Nanobody edits against the helical face of a tetratricopeptide repeat protein

A single methionine, exposed on a helix and ringed by phenylalanines, sits at the center of this binding site. It belongs to a tetratricopeptide repeat-containing protein from Candidatus Chrysopegis kryptomonas, and the binder is a nanobody. Every structure and every binding outcome described here is computed, and none has been tested by experiment.

Target sequence: MPKEAVKIFEKIYETYPNTKEGMNSLFMLGFIHANELNDYKKAKIYYQKFIEKYPNSELATSAKFELENLGKEPEKIIQR

Starting nanobody: EVQLVESGGGLVQAGGSLRLSCVASGITISNHIMAWYRQPPGNERDWVATIFRDMEFYADSVKGRFTVSRDNAKNTLYLQMNSLEPEDTATYYCWDNKHGIWGQGTLVTVSS

Both chains are numbered sequentially, so nanobody numbers do not follow an antibody scheme. The central methionine is target Met28. In the starting model, four nanobody residues cover it: Ile33 from CDR1, and Phe52, Met55 and Phe57 from CDR2. Phe57 has the widest reach, also meeting target Phe9, Ile12, Glu21, Asn24 and Ser25. At the edge, the backbone of Tyr58 hydrogen-bonds to Glu21, Lys63 forms a salt bridge with Glu21, and Asp60 hydrogen-bonds to Tyr16. Trp47 covers Ile8 and Ile12, while Tyr37, Trp95 and Trp102 gather around Met1. Each round below edits the running best and is compared with it.

1. Round 1 combines Ile33Phe in CDR1 with Tyr58Gly in CDR2. The pair ranks far worse, and the running best is unchanged. Ile33 had rested against target Met28, Phe31 and Ile32, and the Tyr58 backbone had bonded to Glu21; the variant has no reliably predicted placement. Phenylalanine is bulkier than isoleucine and may crowd the patch, but the two edits cannot be separated.

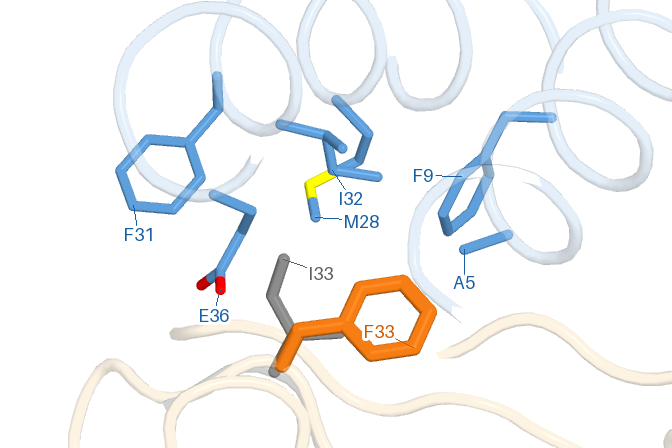
Ile33Phe, laid onto the earlier design's pose, near target Phe9, Met28, Phe31 and Ile32; the old side chain is gray, the new one orange and the target's residues blue. Only one of the repeated predictions is pictured each time, with dashes for its possible hydrogen bonds; the text counts only contacts that most of the models share.

2. Round 2 makes one edit, Phe57Leu in CDR2. It is far less likely to bind, by the model, so Phe57 stays. The phenylalanine had spanned Phe9, Ile12, Glu21, Asn24, Ser25 and Met28 on the target, and with leucine the predicted complex is no longer trustworthy. Leucine is smaller and lacks an aromatic ring, so it probably covers this broad patch less well.

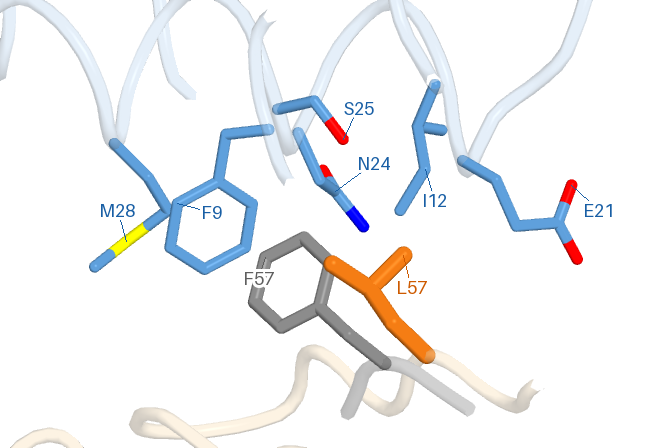
Phe57Leu beside target Phe9, Ile12, Glu21, Asn24, Ser25 and Met28.

3. Round 3 brings together Ile33Arg, Thr50Ile and Tyr58Arg. The calculation strongly disfavors the trio, and none is kept. Ile33 had a greasy setting of Met28, Phe31 and Ile32, Thr50 only grazed Phe9, and Tyr58 held Glu21 through its backbone. No dependable interface remains to compare. Placing a charged arginine among hydrophobic residues is a likely cost, though its share of the loss is unknown.

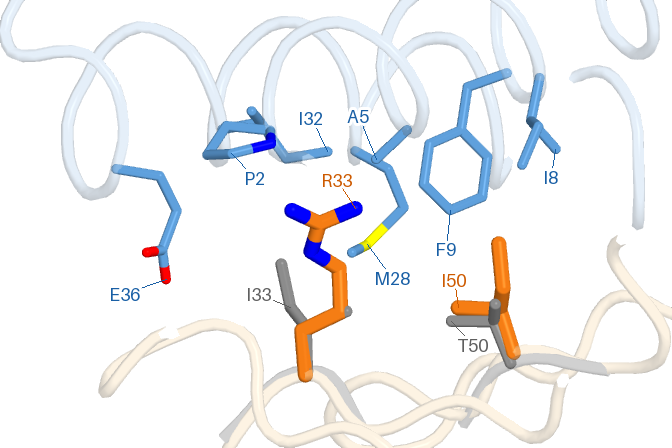
Ile33Arg and Thr50Ile, laid onto the earlier design's pose, near target Ile8, Phe9, Met28 and Ile32.

4. Round 4 changes three neighbors in CDR2: Arg53Tyr, Phe57Tyr and Tyr58Phe. The variant comes out far behind in the prediction, and the running best stands. Arg53 had made only slight contact with target Phe31, Phe57 had covered the broad patch around Met28, and Tyr58 had supplied its backbone bond to Glu21. Tyrosine at 57 keeps the ring but adds a polar hydroxyl, which may suit the greasy part of the patch poorly; the other edits could equally be responsible.

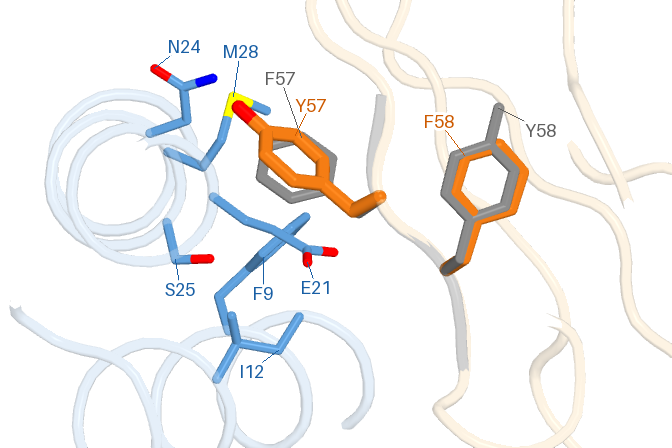
Phe57Tyr and Tyr58Phe, laid onto the earlier design's pose, near target Phe9, Ile12, Glu21 and Met28.

5. Round 5 joins Arg53Gly and Tyr58Glu in CDR2 with Lys98Arg in CDR3. It ranks far worse, and all three edits are dropped. Before the change, Arg53 lightly met Phe31, the Tyr58 backbone reached Glu21, and Lys98 lay near Glu36. A glutamate at 58 would put negative charge close to Glu21, a plausible source of repulsion. Lys98Arg preserves positive charge, but its own effect cannot be read from this mixture.

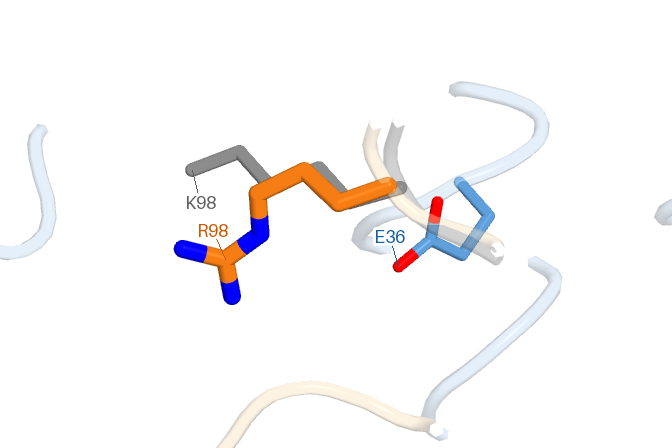
Lys98Arg, laid onto the earlier design's pose, beside target Glu36.

6. Round 6 pairs Ile33Thr with Phe57Val. By the model, this design is far less likely to bind, and it is not carried forward. Both original residues had faced Met28, with Ile33 also meeting Phe31 and Ile32 and Phe57 extending to Phe9 and Glu21. Both replacements are smaller, so lost hydrophobic coverage is a reasonable inference, without a way to divide it between them.

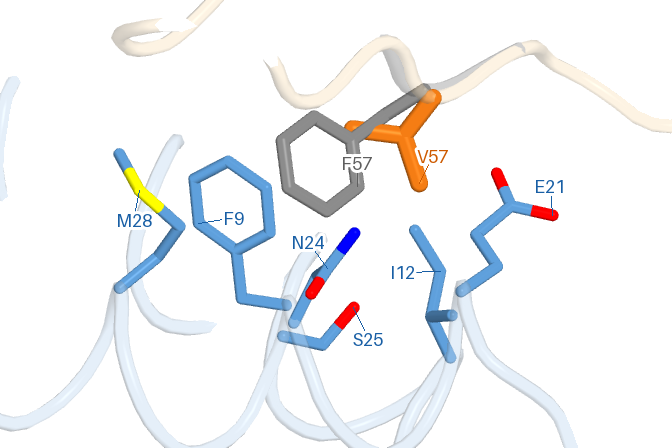
Phe57Val, laid onto the earlier design's pose, near target Phe9, Ile12, Glu21 and Met28.

7. Round 7 tests Phe57Ile by itself. The edit is strongly disfavored by the calculation, leaving Phe57 in the running best. As with leucine in round 2, the model gives no trustworthy arrangement on the patch from Phe9 to Met28. Isoleucine is hydrophobic but not aromatic, which suggests that greasiness alone is not enough here.

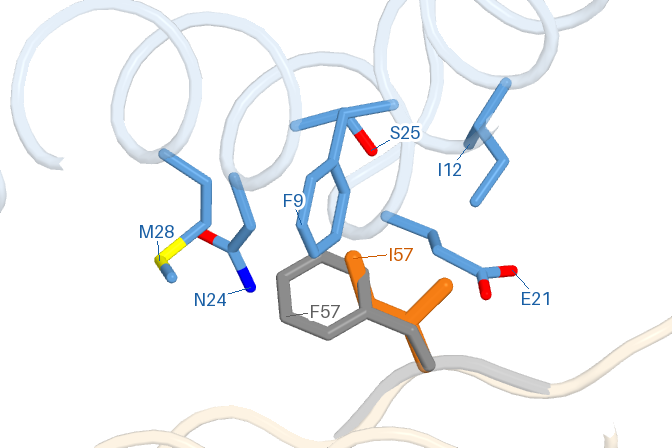
Phe57Ile, laid onto the earlier design's pose, near target Phe9, Ile12, Glu21 and Met28.

8. Round 8 makes Arg53Lys and Tyr58Val together. The variant ranks worse, a plain loss rather than a large one, and the running best remains. Val58 still makes the backbone hydrogen bond to target Glu21, while Lys53 has no lasting contact where Arg53 had lightly met Phe31. The surviving bond shows that it does not require tyrosine's side chain, but these contacts do not explain the lower rank.

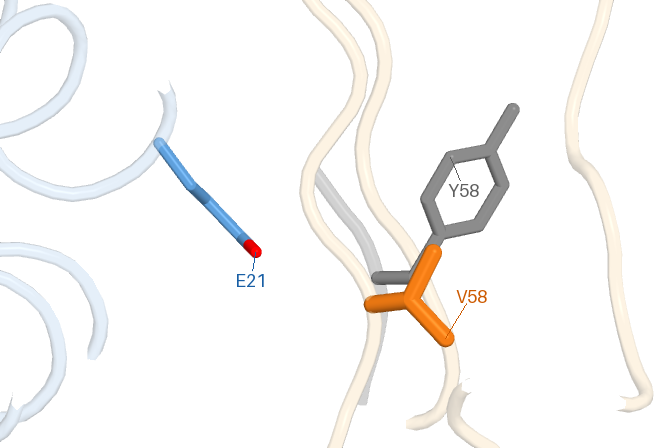
Tyr58Val beside target Glu21.

9. Round 9 isolates Arg53Tyr in CDR2. It comes out far behind in the prediction, so Arg53 is retained. This arginine had only a marginal contact with target Phe31, and the tyrosine variant yields no dependable pose. That slight contact does not explain so large a loss. The result does show that this edit, also present in round 4, is damaging without any partner.

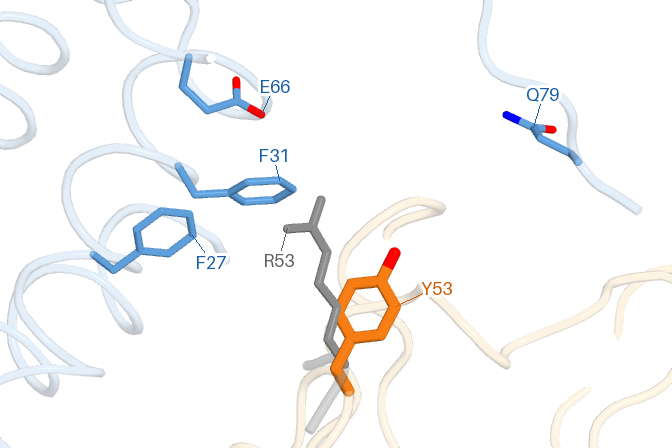
Arg53Tyr near target Phe27, Phe31, Glu66 and Gln79.

10. Round 10 edits two aromatic positions, Phe52Gly and Phe57Pro. The pair ranks far worse, and both phenylalanines stay. Phe52 had met Met28 and Phe31, next to the wider area covered by Phe57. Replacing two large rings with much smaller residues probably strips away hydrophobic contact, although the round cannot say which loss matters more.

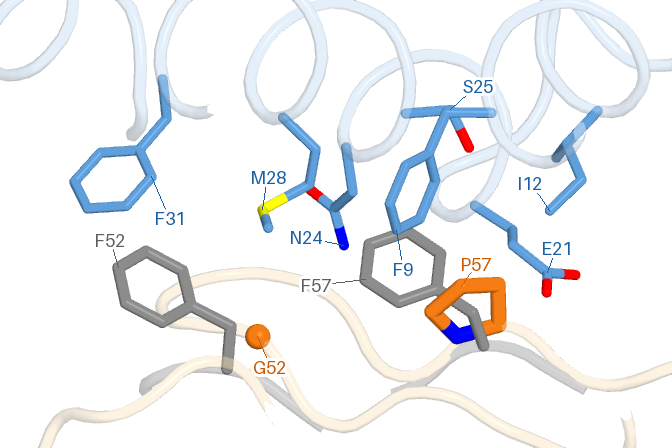
Phe52Gly and Phe57Pro, laid onto the earlier design's pose, near target Phe9, Ile12, Met28 and Phe31.

11. Round 11 spans three loops with Ile33Leu, Tyr58Pro and Asn97Lys. It is far less likely to bind, by the model, and nothing is carried forward. Ile33 had served the Met28 patch and Tyr58 the Glu21 edge, while Asn97 in CDR3 had lain close to Met1, Pro2, Ala5 and Glu36. Proline restricts the backbone, which may disturb the strand edge at 58, but any of the three could be at fault.

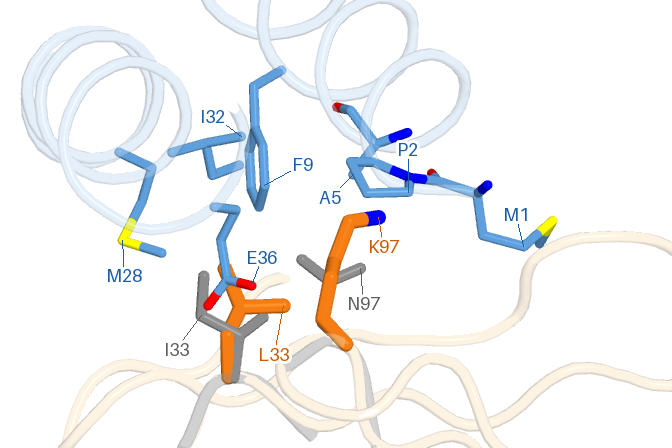
Ile33Leu and Asn97Lys, laid onto the earlier design's pose, near target Met1, Ala5, Met28 and Glu36.

12. Round 12 combines Phe52Leu with Tyr58Asn. The calculation strongly disfavors it, and the running best is unchanged. Phe52 had sat against Met28 and Phe31, and the Tyr58 backbone had bonded to Glu21; neither interaction can be traced in a reliable model now. Losing an aromatic ring beside Phe31 may contribute, with Tyr58Asn as an unresolved partner.

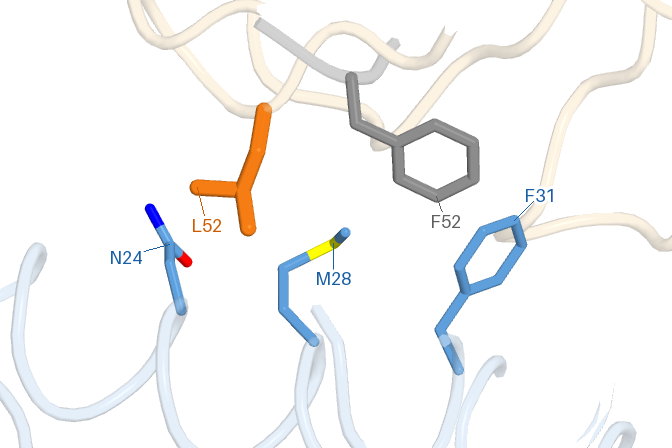
Phe52Leu near target Asn24, Met28 and Phe31.

13. Round 13 places Thr50Val, Arg53Leu and Phe57Tyr in CDR2. This trio ranks far worse and is set aside. Thr50 and Arg53 had made only faint contact, with Phe9 and Phe31 respectively, whereas Phe57 had carried the broad patch. The added hydroxyl of Tyr57 may again be unwelcome, but tyrosine has still not been tried there alone.

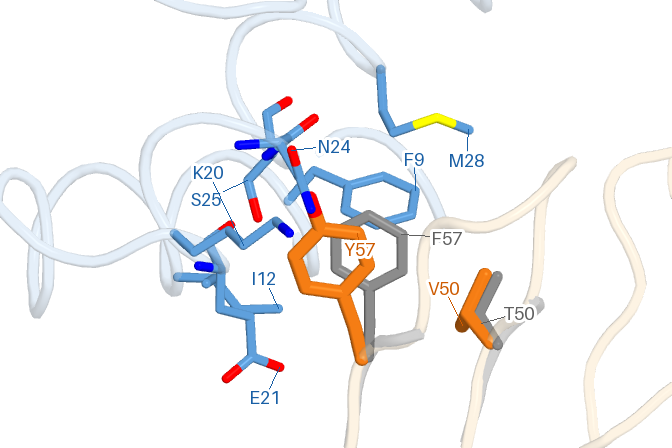
Thr50Val and Phe57Tyr, laid onto the earlier design's pose, near target Phe9, Glu21, Asn24 and Met28.

14. Round 14 returns to the broad patch with a single edit, Phe57Trp. It ranks better, and Trp57 enters the running best. The new side chain still covers Phe9, Ile12, Glu21, Asn24 and Met28, and adds hydrogen bonds to the backbone of Glu21 and to Ser25. Met55 also gains contact with Leu59, while Tyr58 loses its backbone bond to Glu21. Tryptophan's combination of a large aromatic surface and a polar group likely suits this mixed patch.

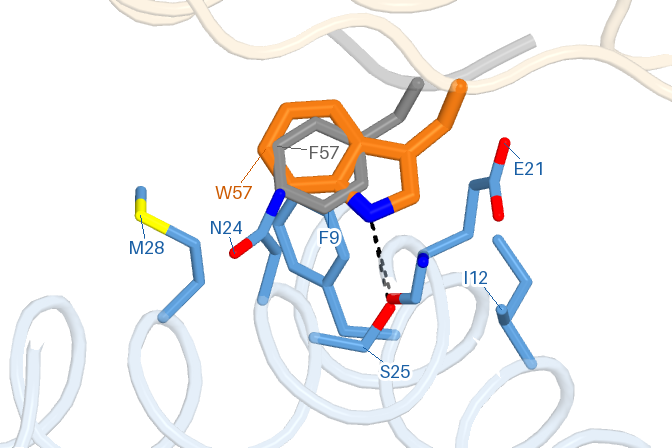
Phe57Trp beside target Phe9, Ile12, Glu21, Asn24, Ser25 and Met28.

15. Round 15 adds Thr28Ile in CDR1 and Trp95Tyr in CDR3. Together they come out ahead in the prediction, and both are carried forward. Trp95 had lain against Met1; Tyr95 instead hydrogen-bonds to the Met1 backbone and rests against Glu4. Nearby, Asn97 gains a hydrogen bond to the Ala5 backbone, and Lys98 settles against Glu36. Tyrosine's polar hydroxyl may favor this edge, but residue 28 has no steady contact before or after, so its part is unclear.

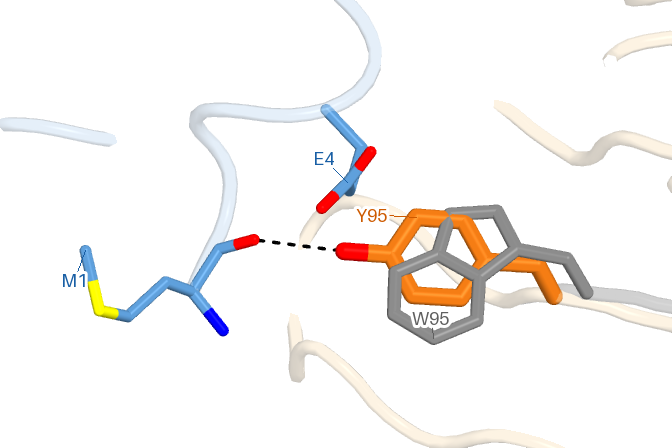
Trp95Tyr beside target Met1 and Glu4.

16. Round 16 reverses one earlier change with Trp57Phe. The edit ranks worse, so Trp57 remains. Phe57 keeps the broad hydrophobic coverage but loses the side-chain hydrogen bonds to the Glu21 backbone and Ser25. Tyr58 recovers its backbone bond to Glu21, while Tyr95 loses Glu4 and Asn97 loses its bond to the Ala5 backbone. The missing polar interactions of tryptophan are a likely reason for the decline.

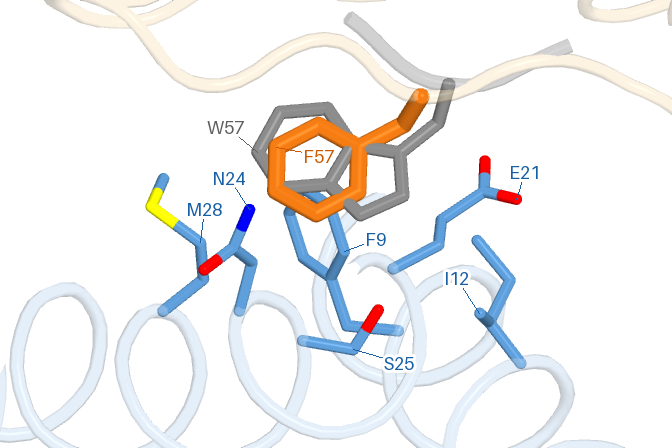
Trp57Phe beside target Phe9, Ile12, Glu21, Asn24, Ser25 and Met28.

17. Round 17 combines Asn31Arg in CDR1 with Tyr95Met and Asn97Asp in CDR3. The set is favored by the calculation, and all three edits join the running best. Met95 covers Met1 in place of Tyr95's bond and its contact with Glu4. Asp97 gives up Asn97's hydrogen bonds to Pro2, Ala5 and Glu36, gaining a backbone-to-backbone bond with Met1 while sitting uncomfortably near the like-charged Glu36. A hydrophobic match between Met95 and Met1 may help; Arg31 has no steady target contact, and the individual contributions remain open.

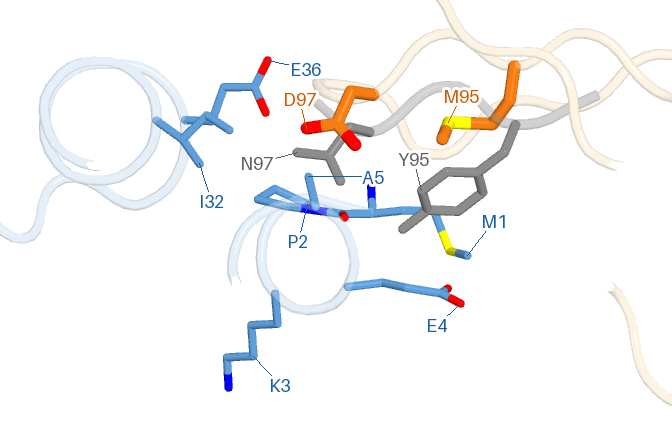
Tyr95Met and Asn97Asp near target Met1, Pro2, Ala5 and Glu36.

18. Round 18 makes Met55Leu in CDR2 and Gly100Met in CDR3. The pair is far less likely to bind, by the model, and neither is kept. Met55 had covered Asn24 and Met28, and Gly100 had made a glancing contact with Met1. The variant lacks a credible placement. Methionine at 100 is much larger than glycine and could crowd its surroundings, but Met55Leu may also contribute.

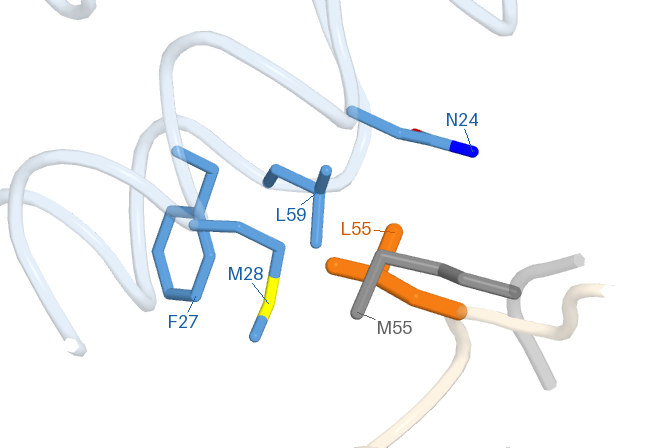
Met55Leu near target Asn24, Phe27, Met28 and Leu59.

19. Round 19 swaps bulk between two CDR2 positions with Thr50Phe and Trp57Ser. It ranks worse, and the running best stands. Phe50 gains contact with Ala5, Ile8 and Phe9, and Lys63 forms a salt bridge with Glu21, yet Ser57 retains only traces of contact with Phe9, Ile12 and Glu21. The small serine probably cannot replace tryptophan's coverage, and the gains elsewhere do not make up the difference in the prediction.

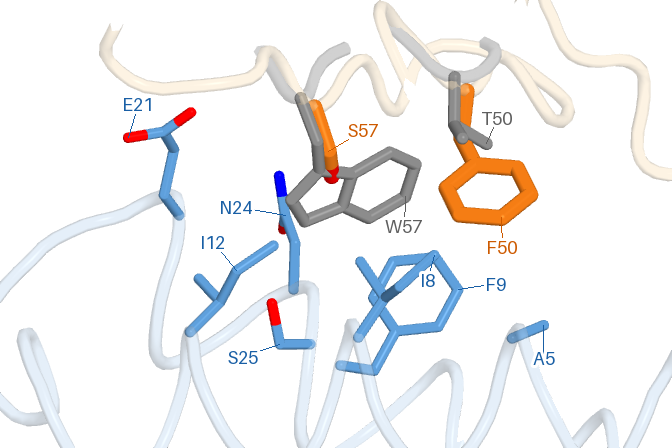
Thr50Phe and Trp57Ser near target Ala5, Ile8, Phe9, Ile12 and Glu21.

The overall best is the design from round 17, carrying Thr28Ile, Asn31Arg, Phe57Trp, Trp95Met and Asn97Asp relative to the start. It ranks far better than the starting nanobody, with a confidently predicted interface.

Final nanobody: EVQLVESGGGLVQAGGSLRLSCVASGIIISRHIMAWYRQPPGNERDWVATIFRDMEWYADSVKGRFTVSRDNAKNTLYLQMNSLEPEDTATYYCMDDKHGIWGQGTLVTVSS

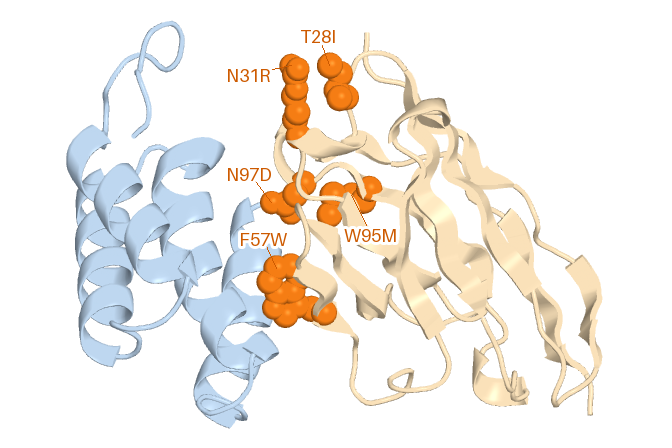
The whole final complex, with the target pale blue, the binder pale orange and the side chains that differ from the start shown as orange spheres.

The predictions favor a broad, largely hydrophobic CDR2 surface over target Met28, anchored by tryptophan at nanobody position 57. Phenylalanine is a weaker substitute there, and leucine and isoleucine each fail alone. Valine, proline, serine and tyrosine also lose, but only alongside other edits. Ile33, Phe52 and Met55 complete this surface and are best left alone, with the caution that their replacements were never tested singly. Arg53 should not become tyrosine, even though its contacts offer no explanation.

At the target's first residues, the predictions favor methionine at 95 and aspartate at 97, as part of a combined change. Asp97 still lies near Glu36, so its negative charge is not an obvious advantage. Lys98 offers a better charge match to Glu36. At 58, the backbone bond to Glu21 is useful to watch but not decisive: the design improves when Trp57 displaces it. Trp47 against Ile8 and Ile12, and Asp60 with Tyr16, support the final model but remain untested by substitution.